Mutational analysis of a minibinder against ribonuclease VapC

The target was ribonuclease VapC.

Target sequence: MSLVLDSSVALSWFFKDEQTEISRVLLERVAAEAAVVPSLWRYEIANALQTAIRRQRIDTAFRDRALTNLAALPIEIDPECDDQAWTASTTLAERHRLTVYDAAYLELAQRRSLPLATFDTDLIAAAGAEMVPLATM

Starting minibinder sequence: SYEEEVREVLKAARRLVKSKKDKRRVRKLERYFNESMARKAGFTRLQLLKVLFKVARLALKIVKESGVSQEDVEEVRKLRRRFVEDVMF

The two are predicted to dock like this:
Amino acid sequence: MSLVLDSSVALSWFFKDEQTEISRVLLERVAAEAAVVPSLWRYEIANALQTAIRRQRIDTAFRDRALTNLAALPIEIDPECDDQAWTASTTLAERHRLTVYDAAYLELAQRRSLPLATFDTDLIAAAGAEMVPLATM
Amino acid sequence: SYEEEVREVLKAARRLVKSKKDKRRVRKLERYFNESMARKAGFTRLQLLKVLFKVARLALKIVKESGVSQEDVEEVRKLRRRFVEDVMF
């Protein structure tokens, strides 16, 4: 069964201090069963890698390799997320005191009836309140 | 190499599936893989990785759908996991 993939989980695959057994299991699951993400996910990944370059944690060769490796995984962009940005995602953001960016993942998981993979504690709590299953457990 | 790791996934799938139908599915996938590797010089790294991930995923899918034991499924899963981790880590 597919899952909704938060950018924090995908980023954990590239930083050794963030690689856990849970993050490895999620990588195997995504590679086997695919994942769905909002369109903003690509920008979040790119921005996090650019920030890491500015802080001299990685170089551009590492970024390019990470982006190519992610692009090879079966991660699909949901075509409906943008239509929800000013409606359902804004409502969830207000209800749970999330950014609209985080709420987009919750909205996608809810609309698709898919589990959510995230390490963000605020998003975990909101998923529990909305009865959205977590892929991390 | 990544090509060799995916070939090991395919070899395990071919060995473990039992029915003529499932053996035909694996042989069709092997043909796709071999034809793709013969043309790999014209691939970008992304195109190559997409083929490799696709073949490894479909090999595991065929084994899972073939009705073999969970132990046999797990053998193929471990080989595929090793390949995926070697690429990503």

All structures and binding effects reported here came from computation rather than measurement.

Round 1. The binder was changed from M to F at position 88, in helix 4, where methionine had rested against target F14, L27, N69 and L73. The predicted outcome was an improvement in binding. F88 kept these contacts and also reached target W13, suggesting that a broad aromatic ring filled this largely hydrophobic patch more completely. The variant became the template for further mutation.

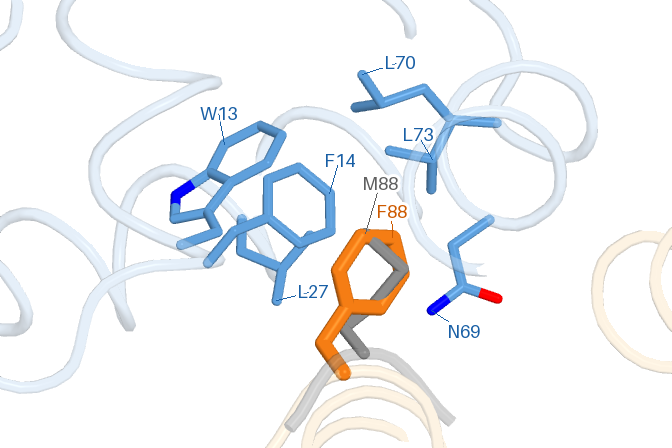
M to F at position 88 beside target W13, F14, L27, N69 and L73, with the old side chain in gray, the new one in orange and target residues in blue. In every panel, a dashed line is a polar contact in that particular model; the text goes by what most predictions agree on, which may be fewer bonds.

Round 2. The mutations were L to F at position 49, in helix 3, and E to M at position 85. Binder L49 had touched target A72, and E85 had formed a salt bridge with target R24. The pair was expected to lower affinity sharply. F49 only grazed target N69 and A72, while M85 lay against R24, L27 and E28. Binder R81 gained a salt bridge to target E28. A poorly seated ring at 49 may have contributed, but the effects were not separable. The template was kept.

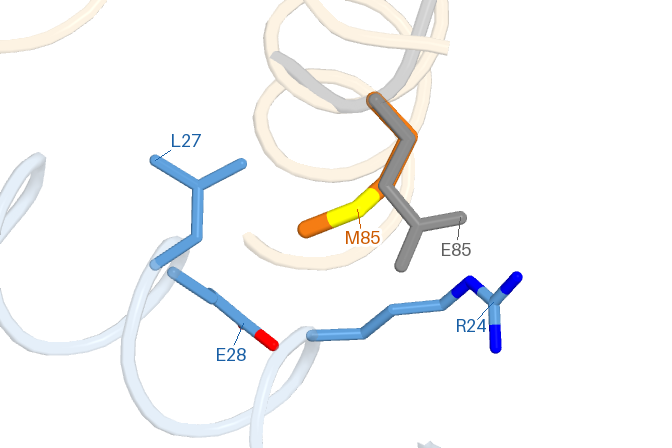
E to M at position 85, with target R24, L27 and E28.

Round 3. R to G at position 57 was combined with F to W at position 89, the binder's last residue. R57 had contacted target A32 and P74, with a hydrogen bond to the A32 backbone, and F89 had lain against target W13, Q19, R24 and L27. With both substitutions, binding was judged likely to be poorer. G57 made no lasting contact, and W89, despite its size, touched only Q19 and R24. Either loss could explain the decline, and neither mutation was retained.

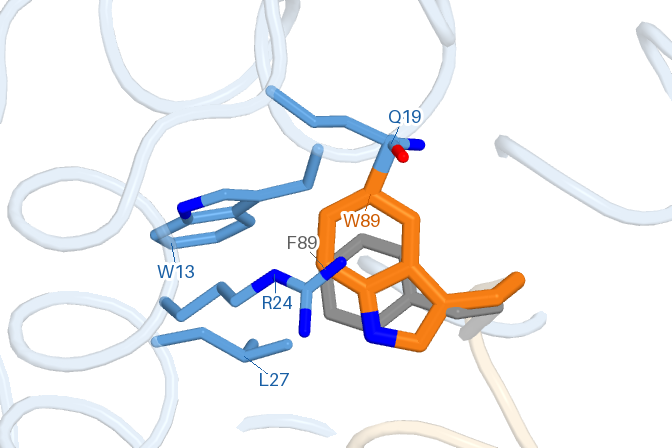
F to W at position 89, with target W13, Q19, R24 and L27.

Round 4. The binder was changed from F to Y at position 53 and from E to Y at position 85. F53 had sat against target A72 and L73, and E85 had paired with target R24. The computed outcome was a large decline in binding. Y53 added contact with target A31, and Y85 leaned on R24 and hydrogen-bonded to its backbone. Binder R81 lost its salt bridge to target E21. Burying a hydroxyl among nonpolar residues at 53 may have been costly, although this was not tested alone. The template stood.

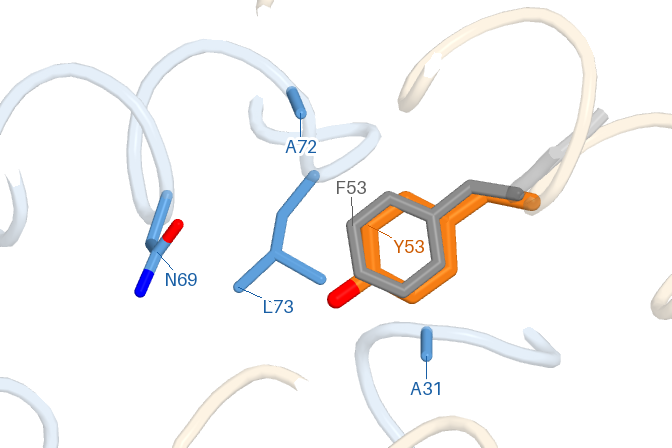
F to Y at position 53, with target A31, N69, A72 and L73.

Round 5. The mutations were R to K at position 80 and E to F at position 85. Binder R80 had formed a salt bridge with target E28 and touched A32, while E85 had bridged to target R24. Together they were expected to raise affinity. K80 stayed against A32 and hydrogen-bonded to the backbone of target A31, and F85 spread across R24, L27 and E28. Both salt bridges disappeared, as did that between binder R81 and target E21, so these charge pairs appeared dispensable. Neither mutation could be credited alone, and both entered the template.

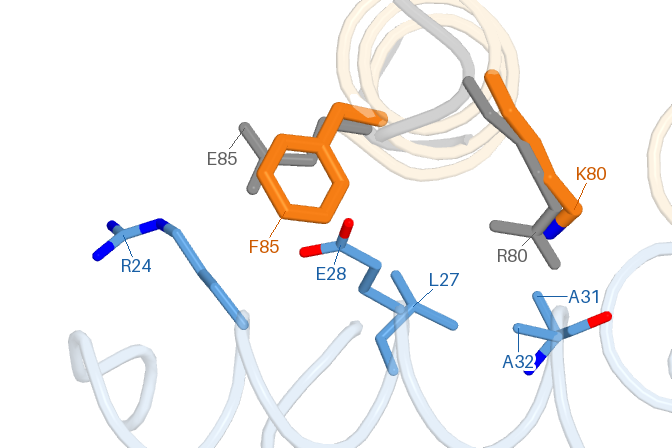
R to K at position 80 and E to F at position 85, with target R24, L27, E28, A31 and A32.

Round 6. L to T at position 46 was paired with K to W at position 80. Binder L46 had covered target T68, A71 and A72, and K80 had contacted target A31 and A32. With both in place, predicted binding was comparable. T46 merely brushed T68 and A71, whereas W80 lay against target E28, A31 and A32. Binder R45 lost its hydrogen bond to target N69, and binder L49 left A72. A gain at 80 may have offset losses along helix 3. The template was unchanged.

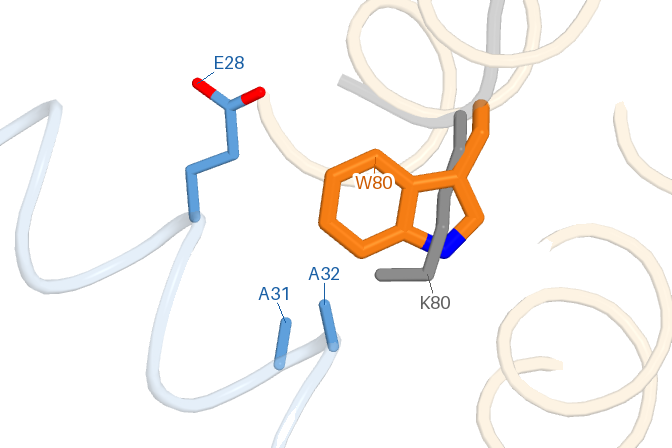
K to W at position 80, with target E28, A31 and A32.

Round 7. The binder was changed from F to H at position 89, where phenylalanine had contacted target W13, Q19, R24 and L27. The modelled outcome was a steep decline in binding. H89 hydrogen-bonded to Q19 but lost the other partners. The smaller, more polar ring apparently could not replace the hydrophobic contact with W13 and L27, and F89 was kept.

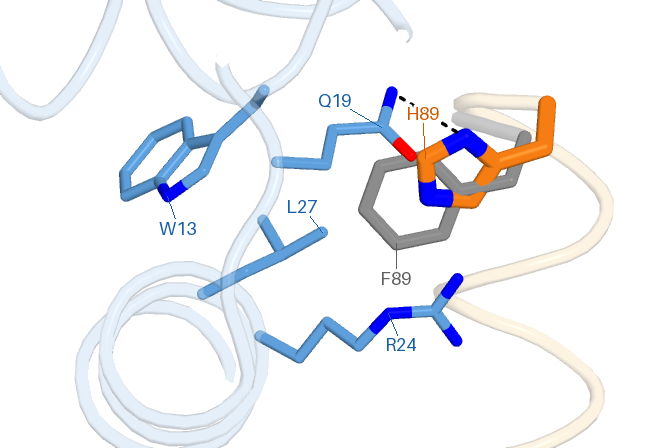
F to H at position 89, with target W13, Q19, R24 and L27.

Round 8. The mutations were K to E at position 50 and F to Y at position 89. Binder K50 had touched target A72, and F89 had contacted target W13, Q19, R24 and L27. The combination was expected to lower affinity substantially. E50 still met A72, while Y89 kept its partners except W13. Every replacement of F89 so far had lost W13, which suggested that this contact mattered, although the charge reversal at 50 could also have contributed. Both mutations were discarded.

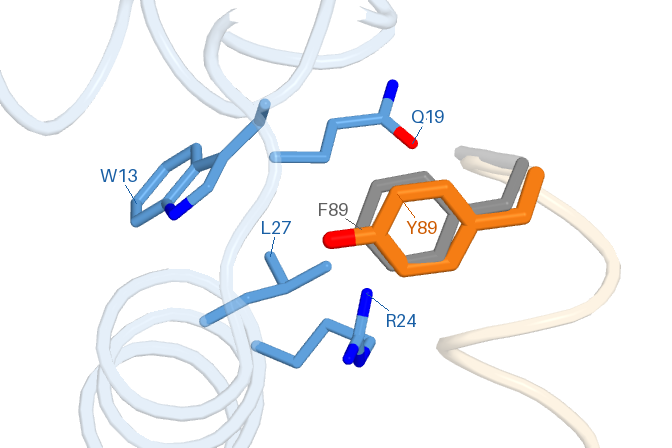
F to Y at position 89, with target W13, Q19, R24 and L27.

Round 9. R to H at position 81 replaced a binder arginine that had rested against target E28. With this substitution, predicted binding was far poorer. H81 still touched E28 and hydrogen-bonded to it, but binder F53 lost contact with target A72 and binder F85 with target L27. The shorter, mostly uncharged side chain probably complemented the acidic E28 less well and may have shifted the wider interface. R81 remained in the template.

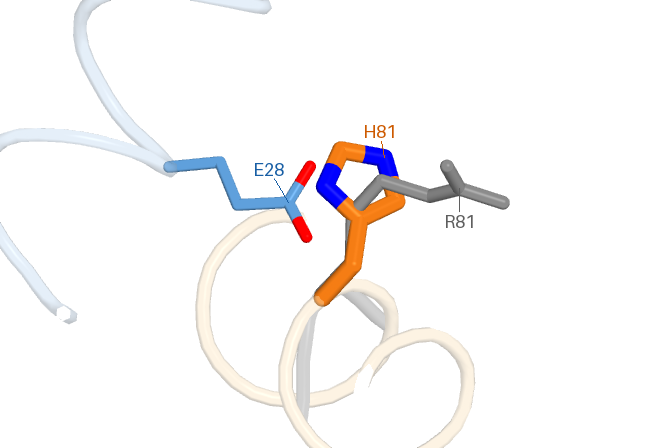
R to H at position 81, with target E28.

Round 10. The binder was changed from L to Q at position 49 and from K to R at position 64. L49 had touched target A72, and K64 had formed a salt bridge with target E33. The predicted outcome was a decline in binding. Q49 left A72 and hydrogen-bonded to target N69, while binder R45 lost its own bond to N69. R64 only skimmed target A32 and E33. The new hydrogen bond seemed merely to replace an existing one, but the decline could not be assigned to either mutation. The template was retained.

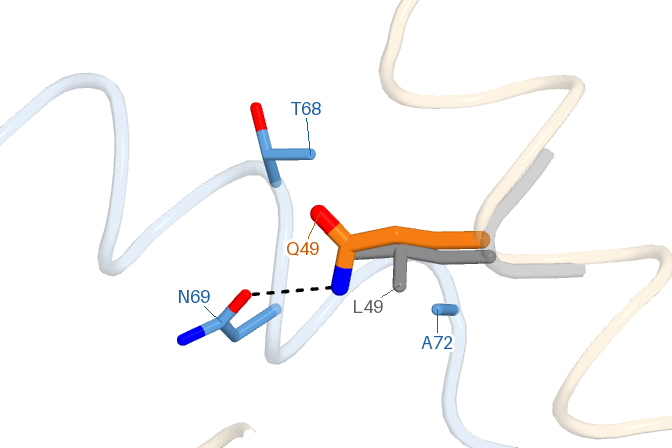
L to Q at position 49, with target T68, N69 and A72.

Round 11. The mutation was R to E at position 45, where the binder's arginine had touched target T68 and hydrogen-bonded to N69. It was expected to leave affinity essentially intact. E45 kept the T68 contact without the hydrogen bond, and binder L49 drew away from target A72. Neither lost interaction appeared essential. The mutation offered no advantage and was not adopted.

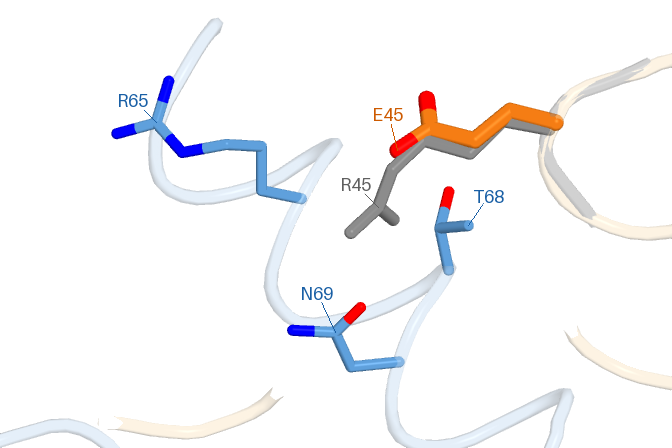
R to E at position 45, with target R65, T68 and N69.

Round 12. L to V at position 46 shortened a binder side chain that had spanned target T68, A71 and A72. With valine there, binding was judged likely to be poorer. V46 no longer reached A72, and binder K80 lost its hydrogen bond to the backbone of target A31. Leucine's extra reach seemed useful, consistent with the idea that W80 had masked a cost of T46 in round 6. L46 was kept.

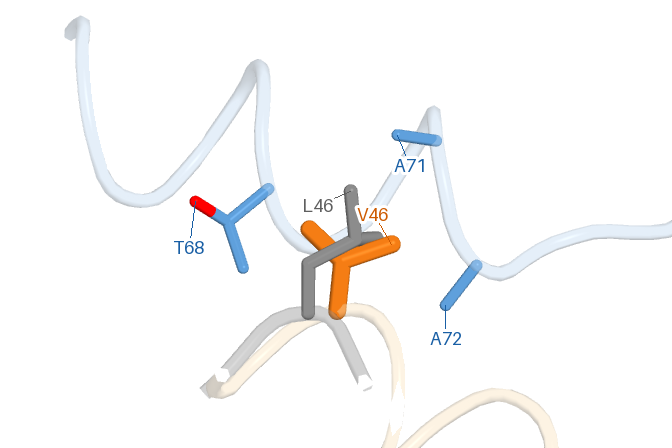
L to V at position 46, with target T68, A71 and A72.

Round 13. The binder was changed from R to Y at position 81, where arginine had lain against target E28. The computed outcome was a large decline in binding. Y81 also lay against E28, while binder K80 lost its hydrogen bond to the target A31 backbone. As with histidine, contact alone was insufficient, suggesting that this site favored a long, positively charged side chain. The template stood.

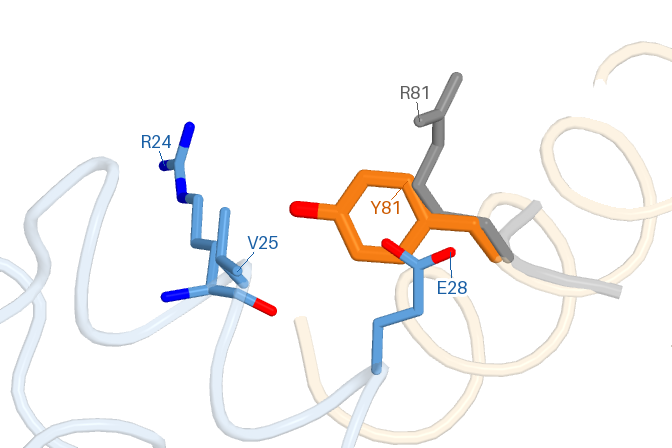
R to Y at position 81, with target R24, V25 and E28.

Round 14. The mutation was K to M at position 50, where the binder's lysine had touched target A72. It was expected to lower affinity greatly. The complex could not be modelled reliably, so no new contacts were assigned. Lysine's modest contact did not explain so large an effect, although its charge may have mattered, since the variant carrying E50 had also fared badly. K50 was retained.

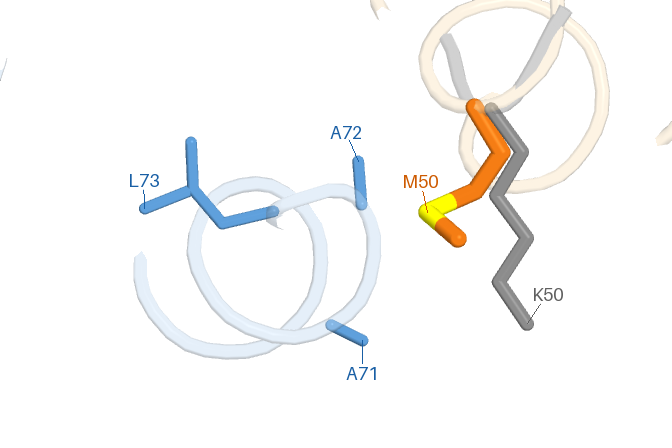
K to M at position 50, overlaid on the template's pose, with target A71, A72 and L73.

Round 15. L to F at position 60, in helix 3, replaced a binder leucine that had scarcely reached target A32. With this substitution, predicted binding was better. F60 settled against A32, probably because the larger ring closed a gap over the small alanine side chain. The variant became the template.

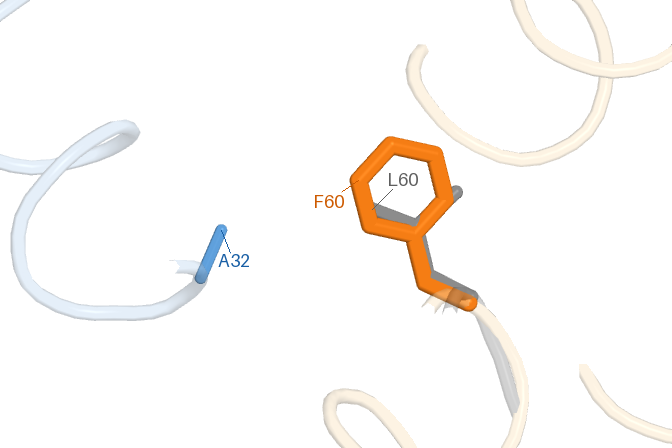
L to F at position 60, with target A32.

Round 16. The binder was changed from K to H at position 80. In the current template, K80 had made only marginal contact with target E28 and A32. The modelled outcome was a large improvement in binding. H80 rested on target A31 and A32. Binder R45 gained contact with target T68, and binder R77 no longer packed against E28. A compact ring probably suited the paired alanines better than a flexible, charged chain, in keeping with the similar placement of W80 earlier. H80 was carried forward.

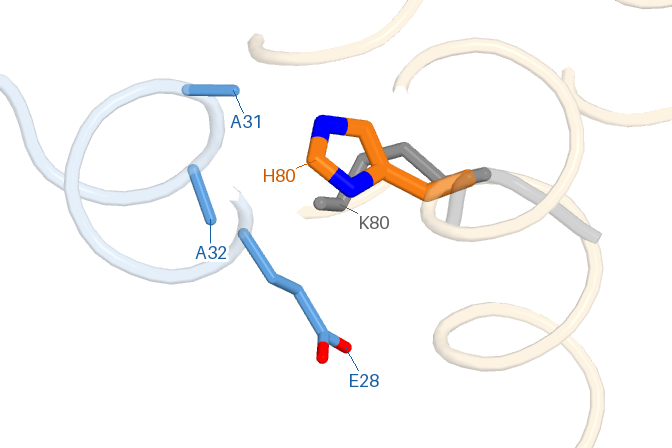
K to H at position 80, with target E28, A31 and A32.

Round 17. The mutation was V to E at position 84, where the binder's valine had nestled against target L27 and A31. It was expected to lower affinity severely. No dependable binding arrangement emerged for the variant. Glutamate would have placed a negative charge against a nonpolar surface and near target E28, which plausibly disrupted the interface. V84 was kept.

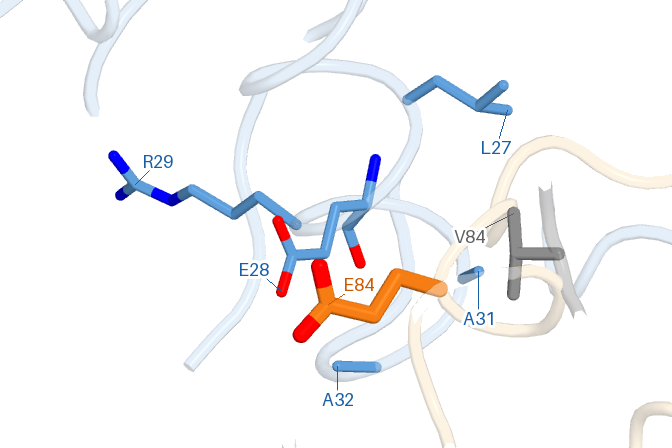
V to E at position 84, overlaid on the template's pose, with target L27, E28, A31 and A32.

Round 18. R to E at position 45 was tested on the updated template, in which binder R45 touched target T68 and hydrogen-bonded to N69. With this substitution, predicted binding was comparable. E45 made no persistent contact with the target, supporting the inference that this position contributed little. The template was unchanged.

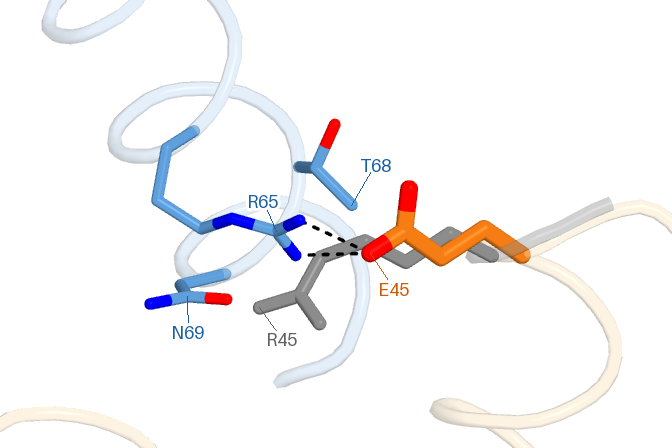
R to E at position 45, with target R65, T68 and N69.

The best design overall was the template from round 16. It differed from the start by L to F at position 60, R to H at position 80, E to F at position 85 and M to F at position 88. Its interface was modelled with confidence, and its predicted binding was far better than that of the starting design.

Final sequence: SYEEEVREVLKAARRLVKSKKDKRRVRKLERYFNESMARKAGFTRLQLLKVLFKVARLAFKIVKESGVSQEDVEEVRKLHRRFVFDVFF

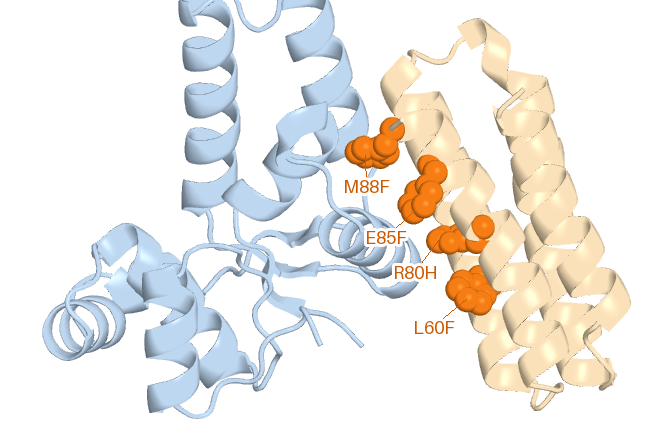
The final complex, with the target in pale blue, the binder in pale orange and side chains that differ from the start as orange spheres.

Overall, the predictions favored a largely nonpolar interface carried by binder helices 3 and 4 and the terminal residue. Phenylalanine was preferred at binder positions 88 and 89, against the target patch around W13 and L27, with the small hydrophobic V84 beside target L27 and A31. Target A31 and A32 favored rings, supplied by binder F60 and H80. Binder F85 covered target R24, L27 and E28, although its benefit was never isolated. Along target T68 to L73, the predictions favored the reach of leucine at binder position 46 and, less certainly, keeping L49 and F53.

Positive side chains were preferred at binder position 81, facing target E28, and at position 50, for reasons the contacts did not reveal. Position 45, in contrast, tolerated charge reversal. The predictions argued against an acidic residue at 84, a shorter side chain at 46, histidine or tyrosine at 81, methionine at 50, and replacing F89 with a ring that lost target W13. Throughout, close nonpolar fit was a better guide to predicted binding than added hydrogen bonds.